A minibinder for a PPC domain-containing protein

A histidine in a loop just past a helix marks this site on the target, a PPC domain-containing protein from Desulfobacterales. The site also takes in an acidic loop and several strands. Every structure here is computed, and every effect on binding is a prediction drawn from the modelled interface, with nothing measured.

Target sequence: MNQMRTQALASKSGRKIIGRILPGTDLIGGIEKICQDNHLVYGTIVAAIGSLSKGEFVYALPDKSAKMGVKYSDPTTVEGPLELLACQGTIGLSVEGDLSIHLHGLMSGPDMKVYGCHFLENANPVLITVEILIHEHEGVSMVREQDIETGFPLFKFYEALK

Starting binder, 65 residues: SEEEEELESELSYAKFVLIVAIEFFAQLVERGGSPEQVLAALESVKRSIDKLGEARDELEEFRRR

Co-folded model of the target and the binder:
């Protein structure tokens, strides 16, 4: 018998951060800089739109030997110019005490092909601009932990005290 | 200078992140987190302290130049 299984919390709305990541700055590195400058640790990247000079990412592949039947691909590199059409993610802490960003998106190239992906760090420099909206969460902690059931590092959500 | 201002910003953020890590640790203790969860949160606090030290050392090294 299958049961529906979810884990969710209501957070309080914090700030809405709008910004730009400038030419040559890495996509994830730029988000980290915005977080640093605004003292933001827990948030959702609601949208990002712009262009990249290069895209480098992974995606899920079938893998019958893996616990969940999938593994990440080797990195895939696509040369720009690329339109960043959709981009969203989660911002929180790792168990290592670092800011951790889980970022997915869709890009298109001059060939009109669409590339969809789990973005890698230090690998996706902005070409012209990336305009971004981040929503801050209050009243919760968001921590990326190794998940025993799946074998992947996943975010867990905790209520803040009082 | 721009470099010094960035190093000062990094130090300020390292302090902020440490405070957040301490708050999370306190949450787990208060809500009865498992010994494994509590210990993991304590390790995160320790690593945040190390990163604070690194940021401070980096700023001090720059200022000695």
């Amino acid at each position: 018998m299958n049961q529906m299984r979810t884990q969710a919390l209501a957070s309080k709305s914090g700030r809405k951060i709008i910004g730009r990541i400038l030419p040559g700055t890495d996509l994830i590195g730029g988000i980290e800089k915005i977080c640093q400058d605004n003292h933001l640790v827990y948030g959702t990247i609601v949208a990002a739109i712009g262009s990249l000079s290069k895209g480098e990412f992974v995606y899920a592949l079938p893998d019958k030997s893996a616990k969940m039947g999938v593994k990440y691909s080797d990195p895939t590199t696509v040369e720009g110019p690329l339109e960043l059409l959709a981009c969203q993610g989660t911002i929180g802490l790792s168990v290592e005490g670092d800011l951790s960003i889980h970022l997915h998106g869709l890009m298109s190239g001059p060939d009109m092909k669409v590339y969809g992906c789990h973005f890698l760090e230090n690998a996706n420099p902005v070409l012209i601009t990336v305009e971004i909206l981040i929503h801050e969460h209050e009243g919760v902690s968001m921590v990326r932990e190794q998940d025993i059931e799946t074998g992947f590092p996943l975010f867990k959500f905790y209520e803040a005290l009082k | 200078s721009e470099e010094e201002e960035e190093l000062e910003s990094e130090l300020s953020y390292a302090k902020f992140v440490l405070i957040v890590a301490i708050e999370f640790f306190a949450q787990l203790v208060e809500r009865g987190g498992s010994p494994e969860q509590v210990l993991a949160a304590l390790e995160s606090v320790k690593r945040s302290i190390d990163k604070l030290g690194e940021a401070r050392d980096e700023l001090e090294e720059f200022r000695r130049r």

At the start, the binder's helix 1 reaches from target Lys33 and Gln36, past His39 and Val41, to Tyr158 and Leu161, while helix 2 meets target Glu96 and Asp98. Each round mutates the reference, meaning the best design so far, and is compared with it.

Round 1. Mutating phenylalanine 16 to leucine and arginine 47 to glutamine leaves a weaker predicted binder. In the reference, Phe16 on helix 1 rests against target His39 and Val41, and Arg47 on helix 2 forms a salt bridge with target Glu96. The mutant cannot be placed reliably on the target, and either the missing ring or the missing charge could be responsible.

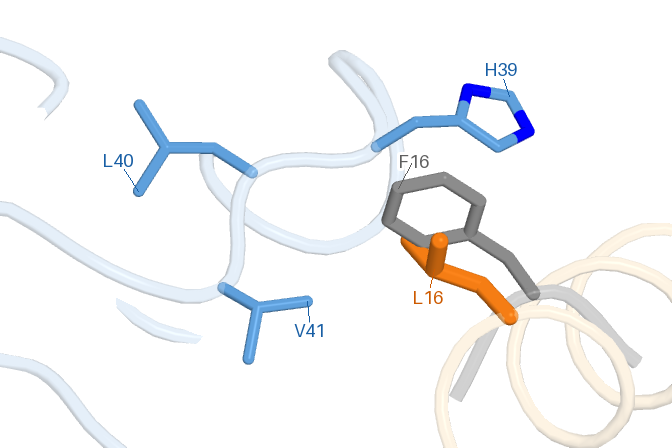
Binder phenylalanine 16 to leucine, with the old side chain gray, the new one orange, and target His39, Leu40 and Val41 blue. In every panel, a dashed line is a polar contact in that particular model; the discussion ignores those that don't recur across predictions.

Round 2. With phenylalanine 16 to glutamine and serine 48 to leucine applied, binding is expected to fall. A polar amide replaces the ring lying on target His39 and Val41, and a larger hydrophobic group replaces a helix 2 serine that grazes target Gly97. No dependable complex emerges, and the two effects cannot be separated.

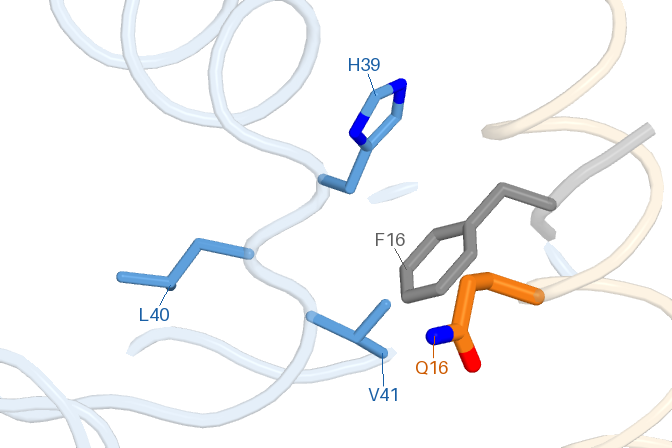
Binder phenylalanine 16 to glutamine, beside target His39, Leu40 and Val41.

Round 3. Predicted binding after glutamate 6 to lysine and phenylalanine 24 to tyrosine is weaker. On helix 1, Glu6 pairs with target Lys33 and hydrogen bonds to Gln36, while Phe24 sits against target Ser141, Val143 and Tyr158. Charge repulsion or a poorly accommodated hydroxyl could be the cause, but the mutant's placement is too uncertain to tell.

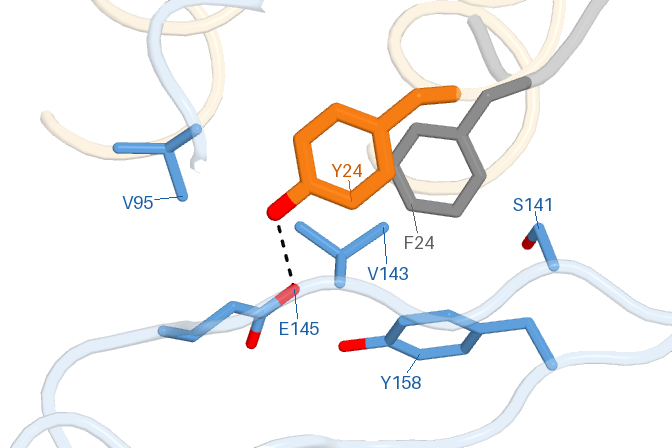
Binder phenylalanine 24 to tyrosine, among target Val95, Ser141, Val143, Glu145 and Tyr158.

Round 4. Following valine 20 to tyrosine, modelled binding is reduced. Val20, in helix 1, nestles against target Val41 and Tyr42. The mutant has no clear bound position, perhaps because tyrosine is too large for that space. The starting design remains the reference.

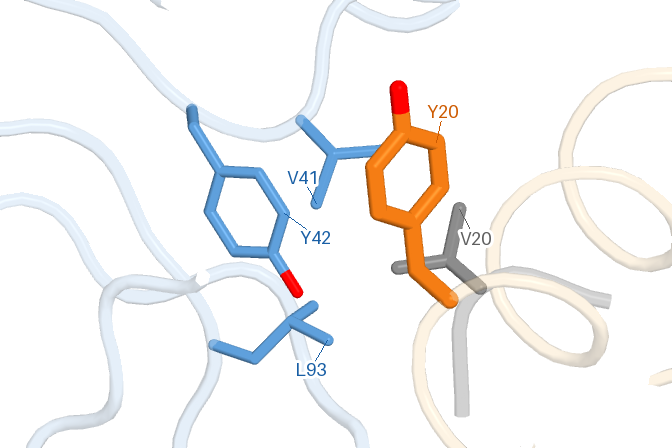
Binder valine 20 to tyrosine, near target Val41, Tyr42 and Leu93.

Round 5. Arginine 47 to lysine is predicted to improve binding. Lysine keeps both the packing and the salt bridge with target Glu96. Nearby, binder Ser44 and Ser48 gain hydrogen bonds to the backbone of target Ser94 and Gly97 respectively, although binder Arg31 stops packing against target Glu159. The slimmer charged group may let helix 2 settle against the loop. This design becomes the reference.

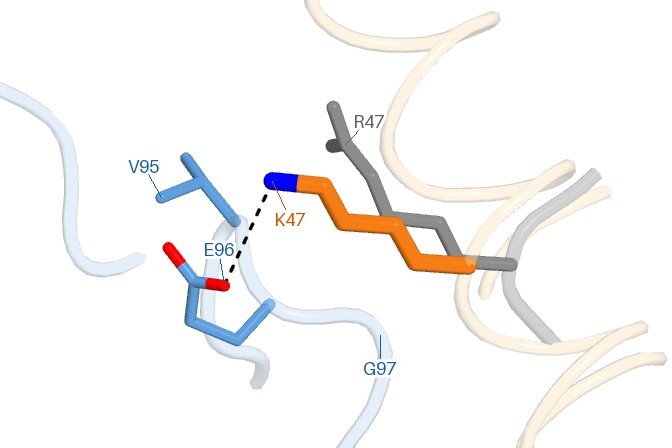
Binder arginine 47 to lysine, beside target Val95, Glu96 and Gly97.

Round 6. The outcome of phenylalanine 16 to leucine, now on its own, is a large loss of predicted binding. Without the ring against target His39 and Val41, the binder finds no convincing placement. Leucine is also hydrophobic, so the broad, flat face of the ring is probably what matters.

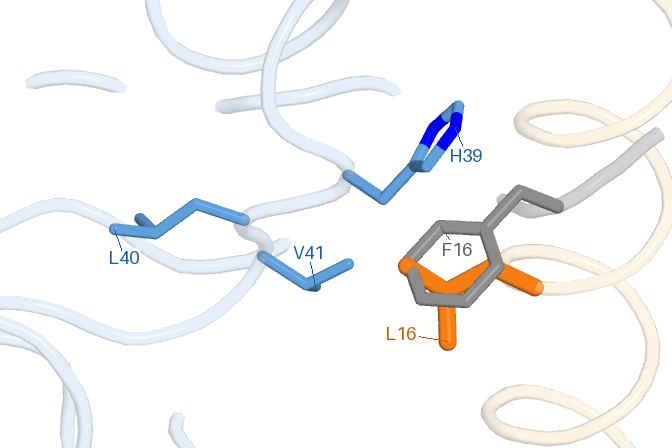
Binder phenylalanine 16 to leucine, with target His39, Leu40 and Val41.

Round 7. Serine 9 to histidine leaves a much weaker predicted binder. In the reference, this helix 1 serine hydrogen bonds to target Gln36 and Asp37. The mutant's contacts cannot be trusted, but a bulky ring plausibly fails to fit where a small hydroxyl reaches the target helix.

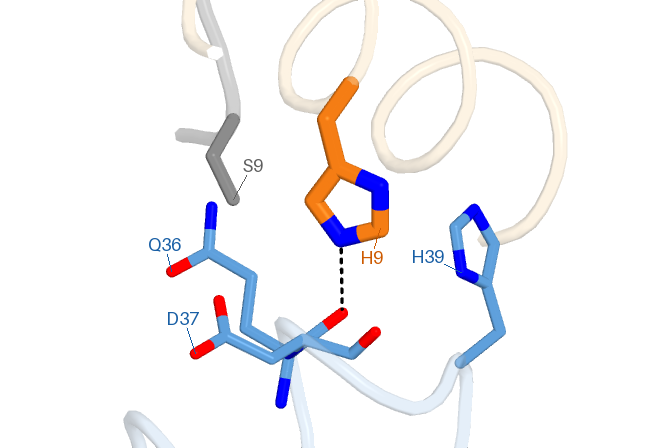
Binder serine 9 to histidine, near target Gln36, Asp37 and His39.

Round 8. With glutamine 27 to alanine applied, computed binding is enhanced. Gln27, late in helix 1, hydrogen bonds to target Ser141 and the Glu159 backbone and leans on Leu161. Alanine keeps only the Leu161 contact, while binder Arg31 regains its packing against target Glu159. The lost bonds may not have repaid the cost of immobilizing a flexible polar side chain. Ala27 joins Lys47 in the reference.

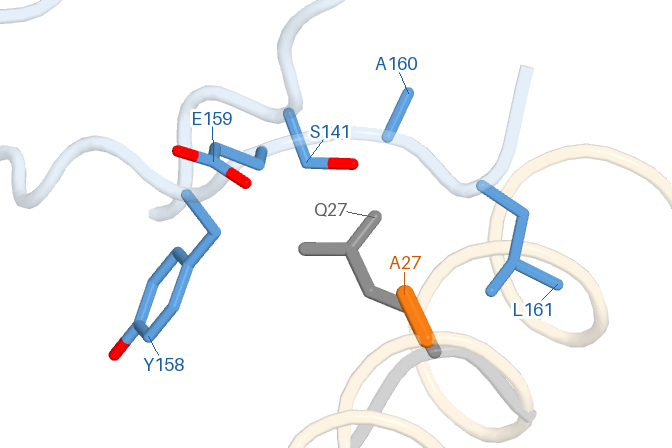
Binder glutamine 27 to alanine, near target Ser141, Glu159 and Leu161.

Round 9. Modelled binding after glutamate 10 to tyrosine is about the same. Glu10 in helix 1 only brushes target Gln36, whereas tyrosine lies against it. The added contact brings no evident benefit, and the reference stands.

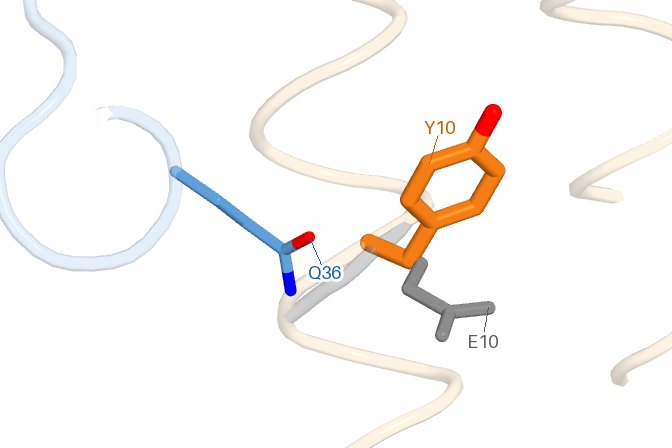
Binder glutamate 10 to tyrosine, beside target Gln36.

Round 10. Following arginine 31 to histidine, predicted binding is essentially unaltered. At the end of helix 1, the salt bridge to target Glu159 becomes a hydrogen bond, while packing there and the bond to the Ala160 backbone persist. His31 also touches target Lys162, and binder Ala26 reaches target Leu161. These gains may offset the lost charge pair. The reference keeps Arg31.

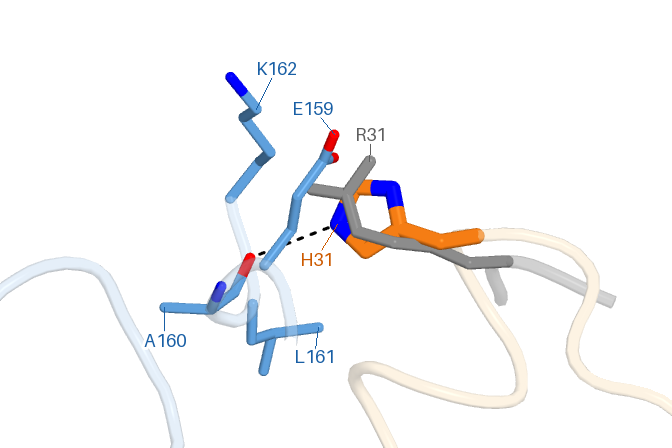
Binder arginine 31 to histidine, with target Glu159, Ala160, Leu161 and Lys162.

Round 11. Alanine 21 to asparagine together with serine 48 to glutamine improves modelled binding. Ala21 on helix 1 hardly reaches target Leu93, whereas Asn21 contacts Gly97 and hydrogen bonds to its backbone. On helix 2, Gln48 keeps the serine's contacts with target Gly97 and adds bonds to the Glu96 backbone and to Asp98. Elsewhere, binder Tyr13, Phe16 and Gln37 gain contacts with target Leu99, Leu40 and Tyr158 respectively, and binder Ser44 loses its bond to target Ser94. The longer amides seem well suited to the loop's backbone, though neither can be credited alone. Both enter the reference.

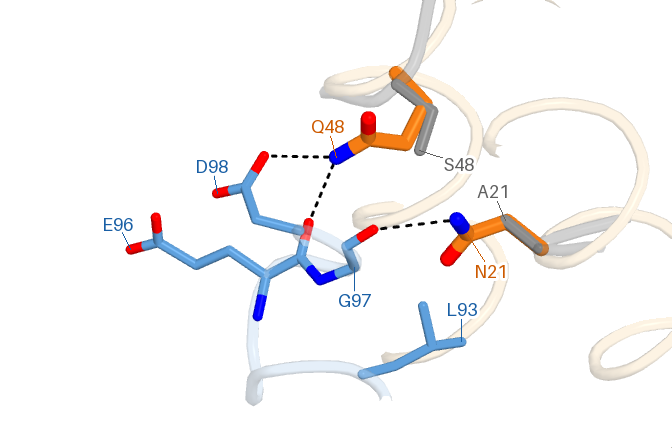
Binder serine 48 to glutamine and alanine 21 to asparagine, with target Leu93, Glu96, Gly97 and Asp98.

Round 12. The outcome of tyrosine 13 to phenylalanine and glutamate 23 to glycine, both in helix 1, is no real change in predicted binding. The ring still contacts target Cys35, Gln36, His39, Val41 and Leu99. The bond to the target Leu40 backbone disappears, as does binder Phe16's contact with that residue, apparently at little cost. Position 23 has no lasting target contact in either form. Neither mutation is kept.

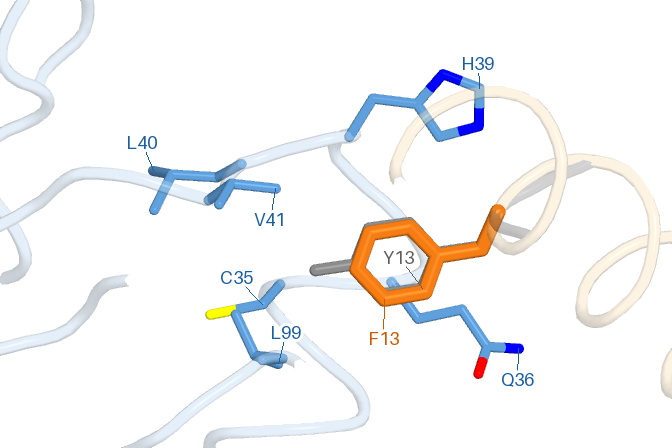
Binder tyrosine 13 to phenylalanine, among target Cys35, Gln36, His39, Leu40, Val41 and Leu99.

Round 13. Tyrosine 13 to lysine leaves a far weaker predicted binder. The tyrosine ring occupies a partly hydrophobic patch that includes target Cys35, His39, Val41 and Leu99, and the mutant yields no credible complex. Since phenylalanine is tolerated, the likely problem is exchanging a ring for a flexible, charged chain.

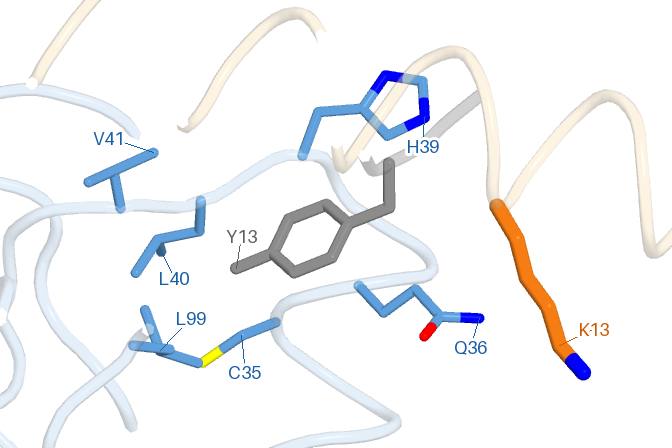
Binder tyrosine 13 to lysine, among target Cys35, Gln36, His39, Leu40, Val41 and Leu99.

Round 14. With glutamate 30 to alanine applied, binding is expected to be maintained. Glu30, near the end of helix 1, rests on target Leu161, which alanine scarcely reaches. Binder Ser44 picks up a contact with target Glu96. The packing at position 30 appears dispensable, and the reference is unchanged.

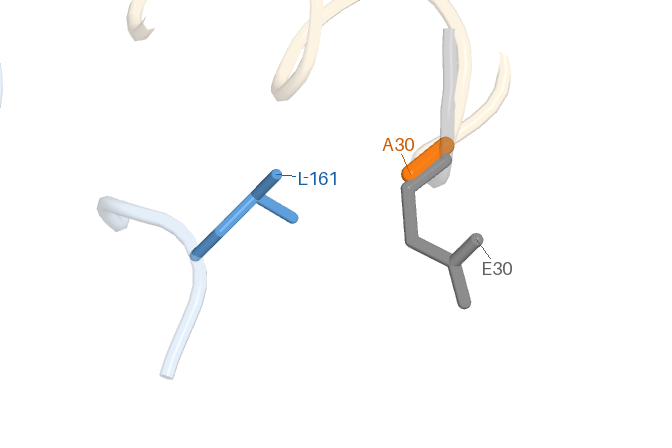
Binder glutamate 30 to alanine, beside target Leu161.

Round 15. Computed binding after phenylalanine 16 to tyrosine and glutamate 30 to alanine is about the same. Tyr16 stays against target His39 and Val41, trading the Leu40 contact for a hydrogen bond to the His39 backbone. Ala30 again only skims target Leu161. The result fits a need for an aromatic ring at position 16, with or without a hydroxyl. Neither mutation is carried forward.

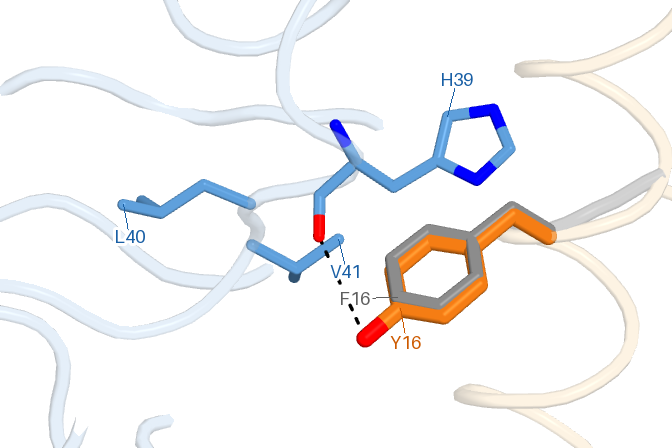
Binder phenylalanine 16 to tyrosine, beside target His39, Leu40 and Val41.

Round 16. Following tyrosine 13 to phenylalanine and lysine 47 to arginine, modelled binding is essentially unaltered. Phe13 keeps the ring contacts, but positions 13 and 16 again lose touch with target Leu40. Arg47 lies against target Glu96 with a backbone hydrogen bond in place of the salt bridge, and binder Ser9 gains a bond to target Asp37. Lysine's earlier advantage may therefore depend on the surrounding sequence. The reference stands.

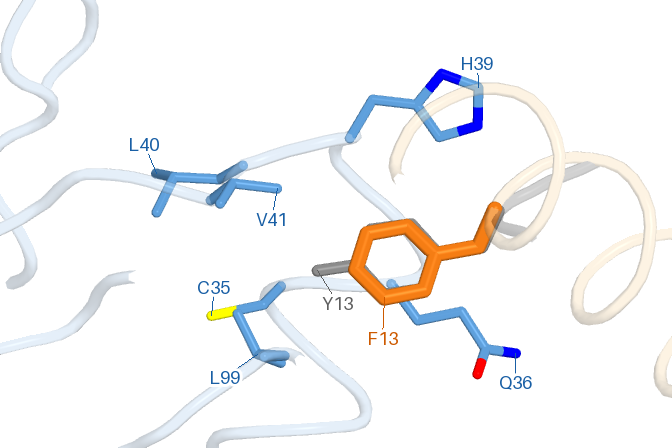
Binder tyrosine 13 to phenylalanine, with target Cys35, Gln36, His39, Leu40, Val41 and Leu99.

Round 17. Phenylalanine 25 to tryptophan with alanine 40 to glutamine does not appreciably move predicted binding. Neither ring at position 25 of helix 1 engages the target consistently. On helix 2, Gln40 hydrogen bonds to the target Val95 backbone, where alanine has no stable contact. The extra bond gives the pair no evident advantage, and neither is kept.

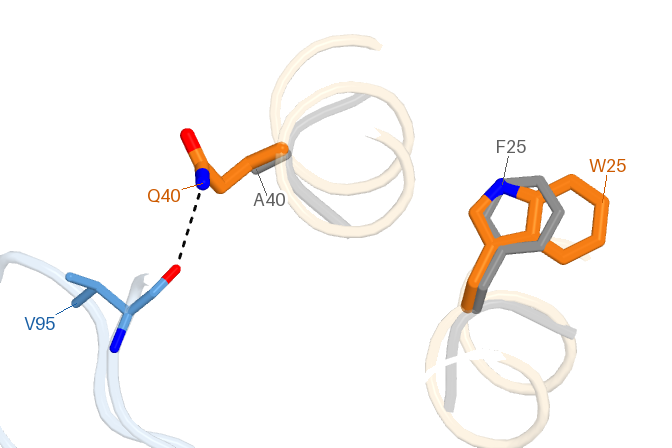
Binder alanine 40 to glutamine and phenylalanine 25 to tryptophan, with target Val95.

Round 18. The outcome of glutamate 6 to tyrosine is a loss of predicted binding. The salt bridge with target Lys33 and the bond to Gln36 vanish, and tyrosine forms nothing lasting in their place. Binder Glu10 gains a bond to target Gln36, but binder Ser9 loses its own, and Tyr13 slips off target Cys35 and His39. This suggests that Glu6 holds the early part of helix 1 in position. It stays in the reference.

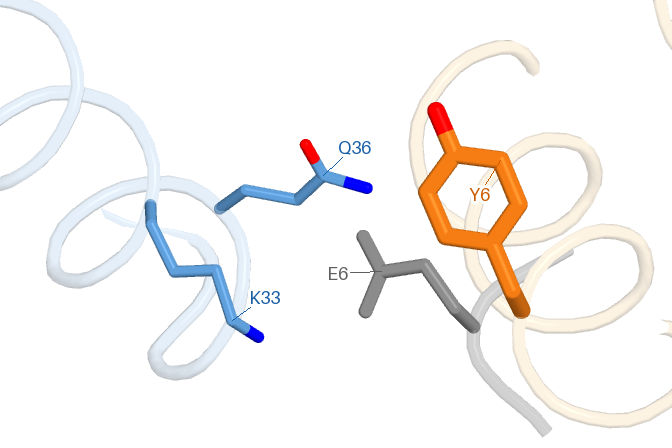
Binder glutamate 6 to tyrosine, near target Lys33 and Gln36.

Round 19. Lysine 51 to arginine leaves a binder predicted to be about equally good. Lys51 on helix 2 forms a salt bridge with target Asp98, and arginine bridges to both Glu96 and Asp98. Sharing the same positive charge between acids may add little. The mutation is not kept.

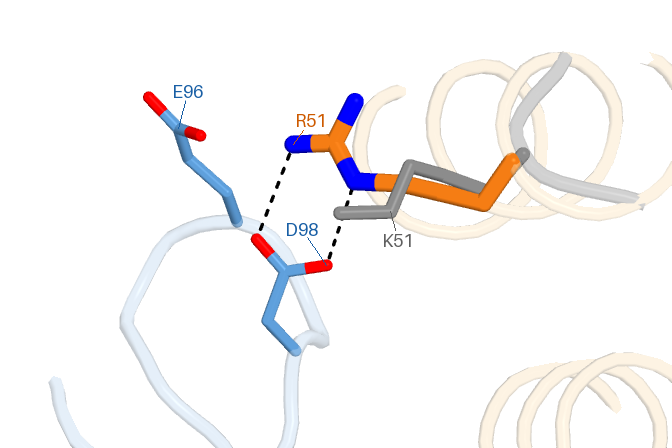
Binder lysine 51 to arginine, beside target Glu96 and Asp98.

The best design overall comes from round 11. It carries alanine 21 to asparagine, glutamine 27 to alanine, arginine 47 to lysine and serine 48 to glutamine. Its predicted binding is far better than the starting design's, and its interface is modelled with confidence.

Final binder: SEEEEELESELSYAKFVLIVNIEFFAALVERGGSPEQVLAALESVKKQIDKLGEARDELEEFRRR

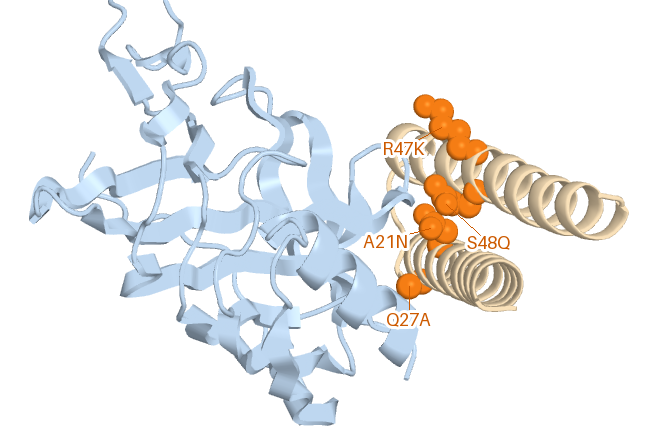
The final complex, with the target pale blue, the binder pale orange and the side chains that differ from the start as orange spheres.

For this target, the predictions favor aromatic rings at binder positions 13 and 16, against target His39 and Val41. Phenylalanine or tyrosine serves at either, whereas lysine at 13 or leucine at 16 is very costly. They also favor glutamate at 6 opposite target Lys33, a small serine at 9 beside target Gln36, and a compact valine at 20. The rings tried at these three positions all lower predicted binding. Binder Phe24 covers target Val143 and Tyr158, though its contribution is never isolated.

At the target's Glu96 to Asp98 loop, the predictions favor Asn21 and Gln48 as a pair of amides that bond to the backbone. Positive charges at binder positions 47 and 51 meet the loop's acids, with lysine preferred at 47 in the one direct comparison. Near target Leu161, alanine is favored over glutamine at position 27, while 30 and 31 tolerate the changes tried. Extra contacts from positions 10, 40 and 51 bring no predicted gain. The main things to avoid are removing the rings at 13 and 16, crowding 9 and 20, and giving up the acid at 6.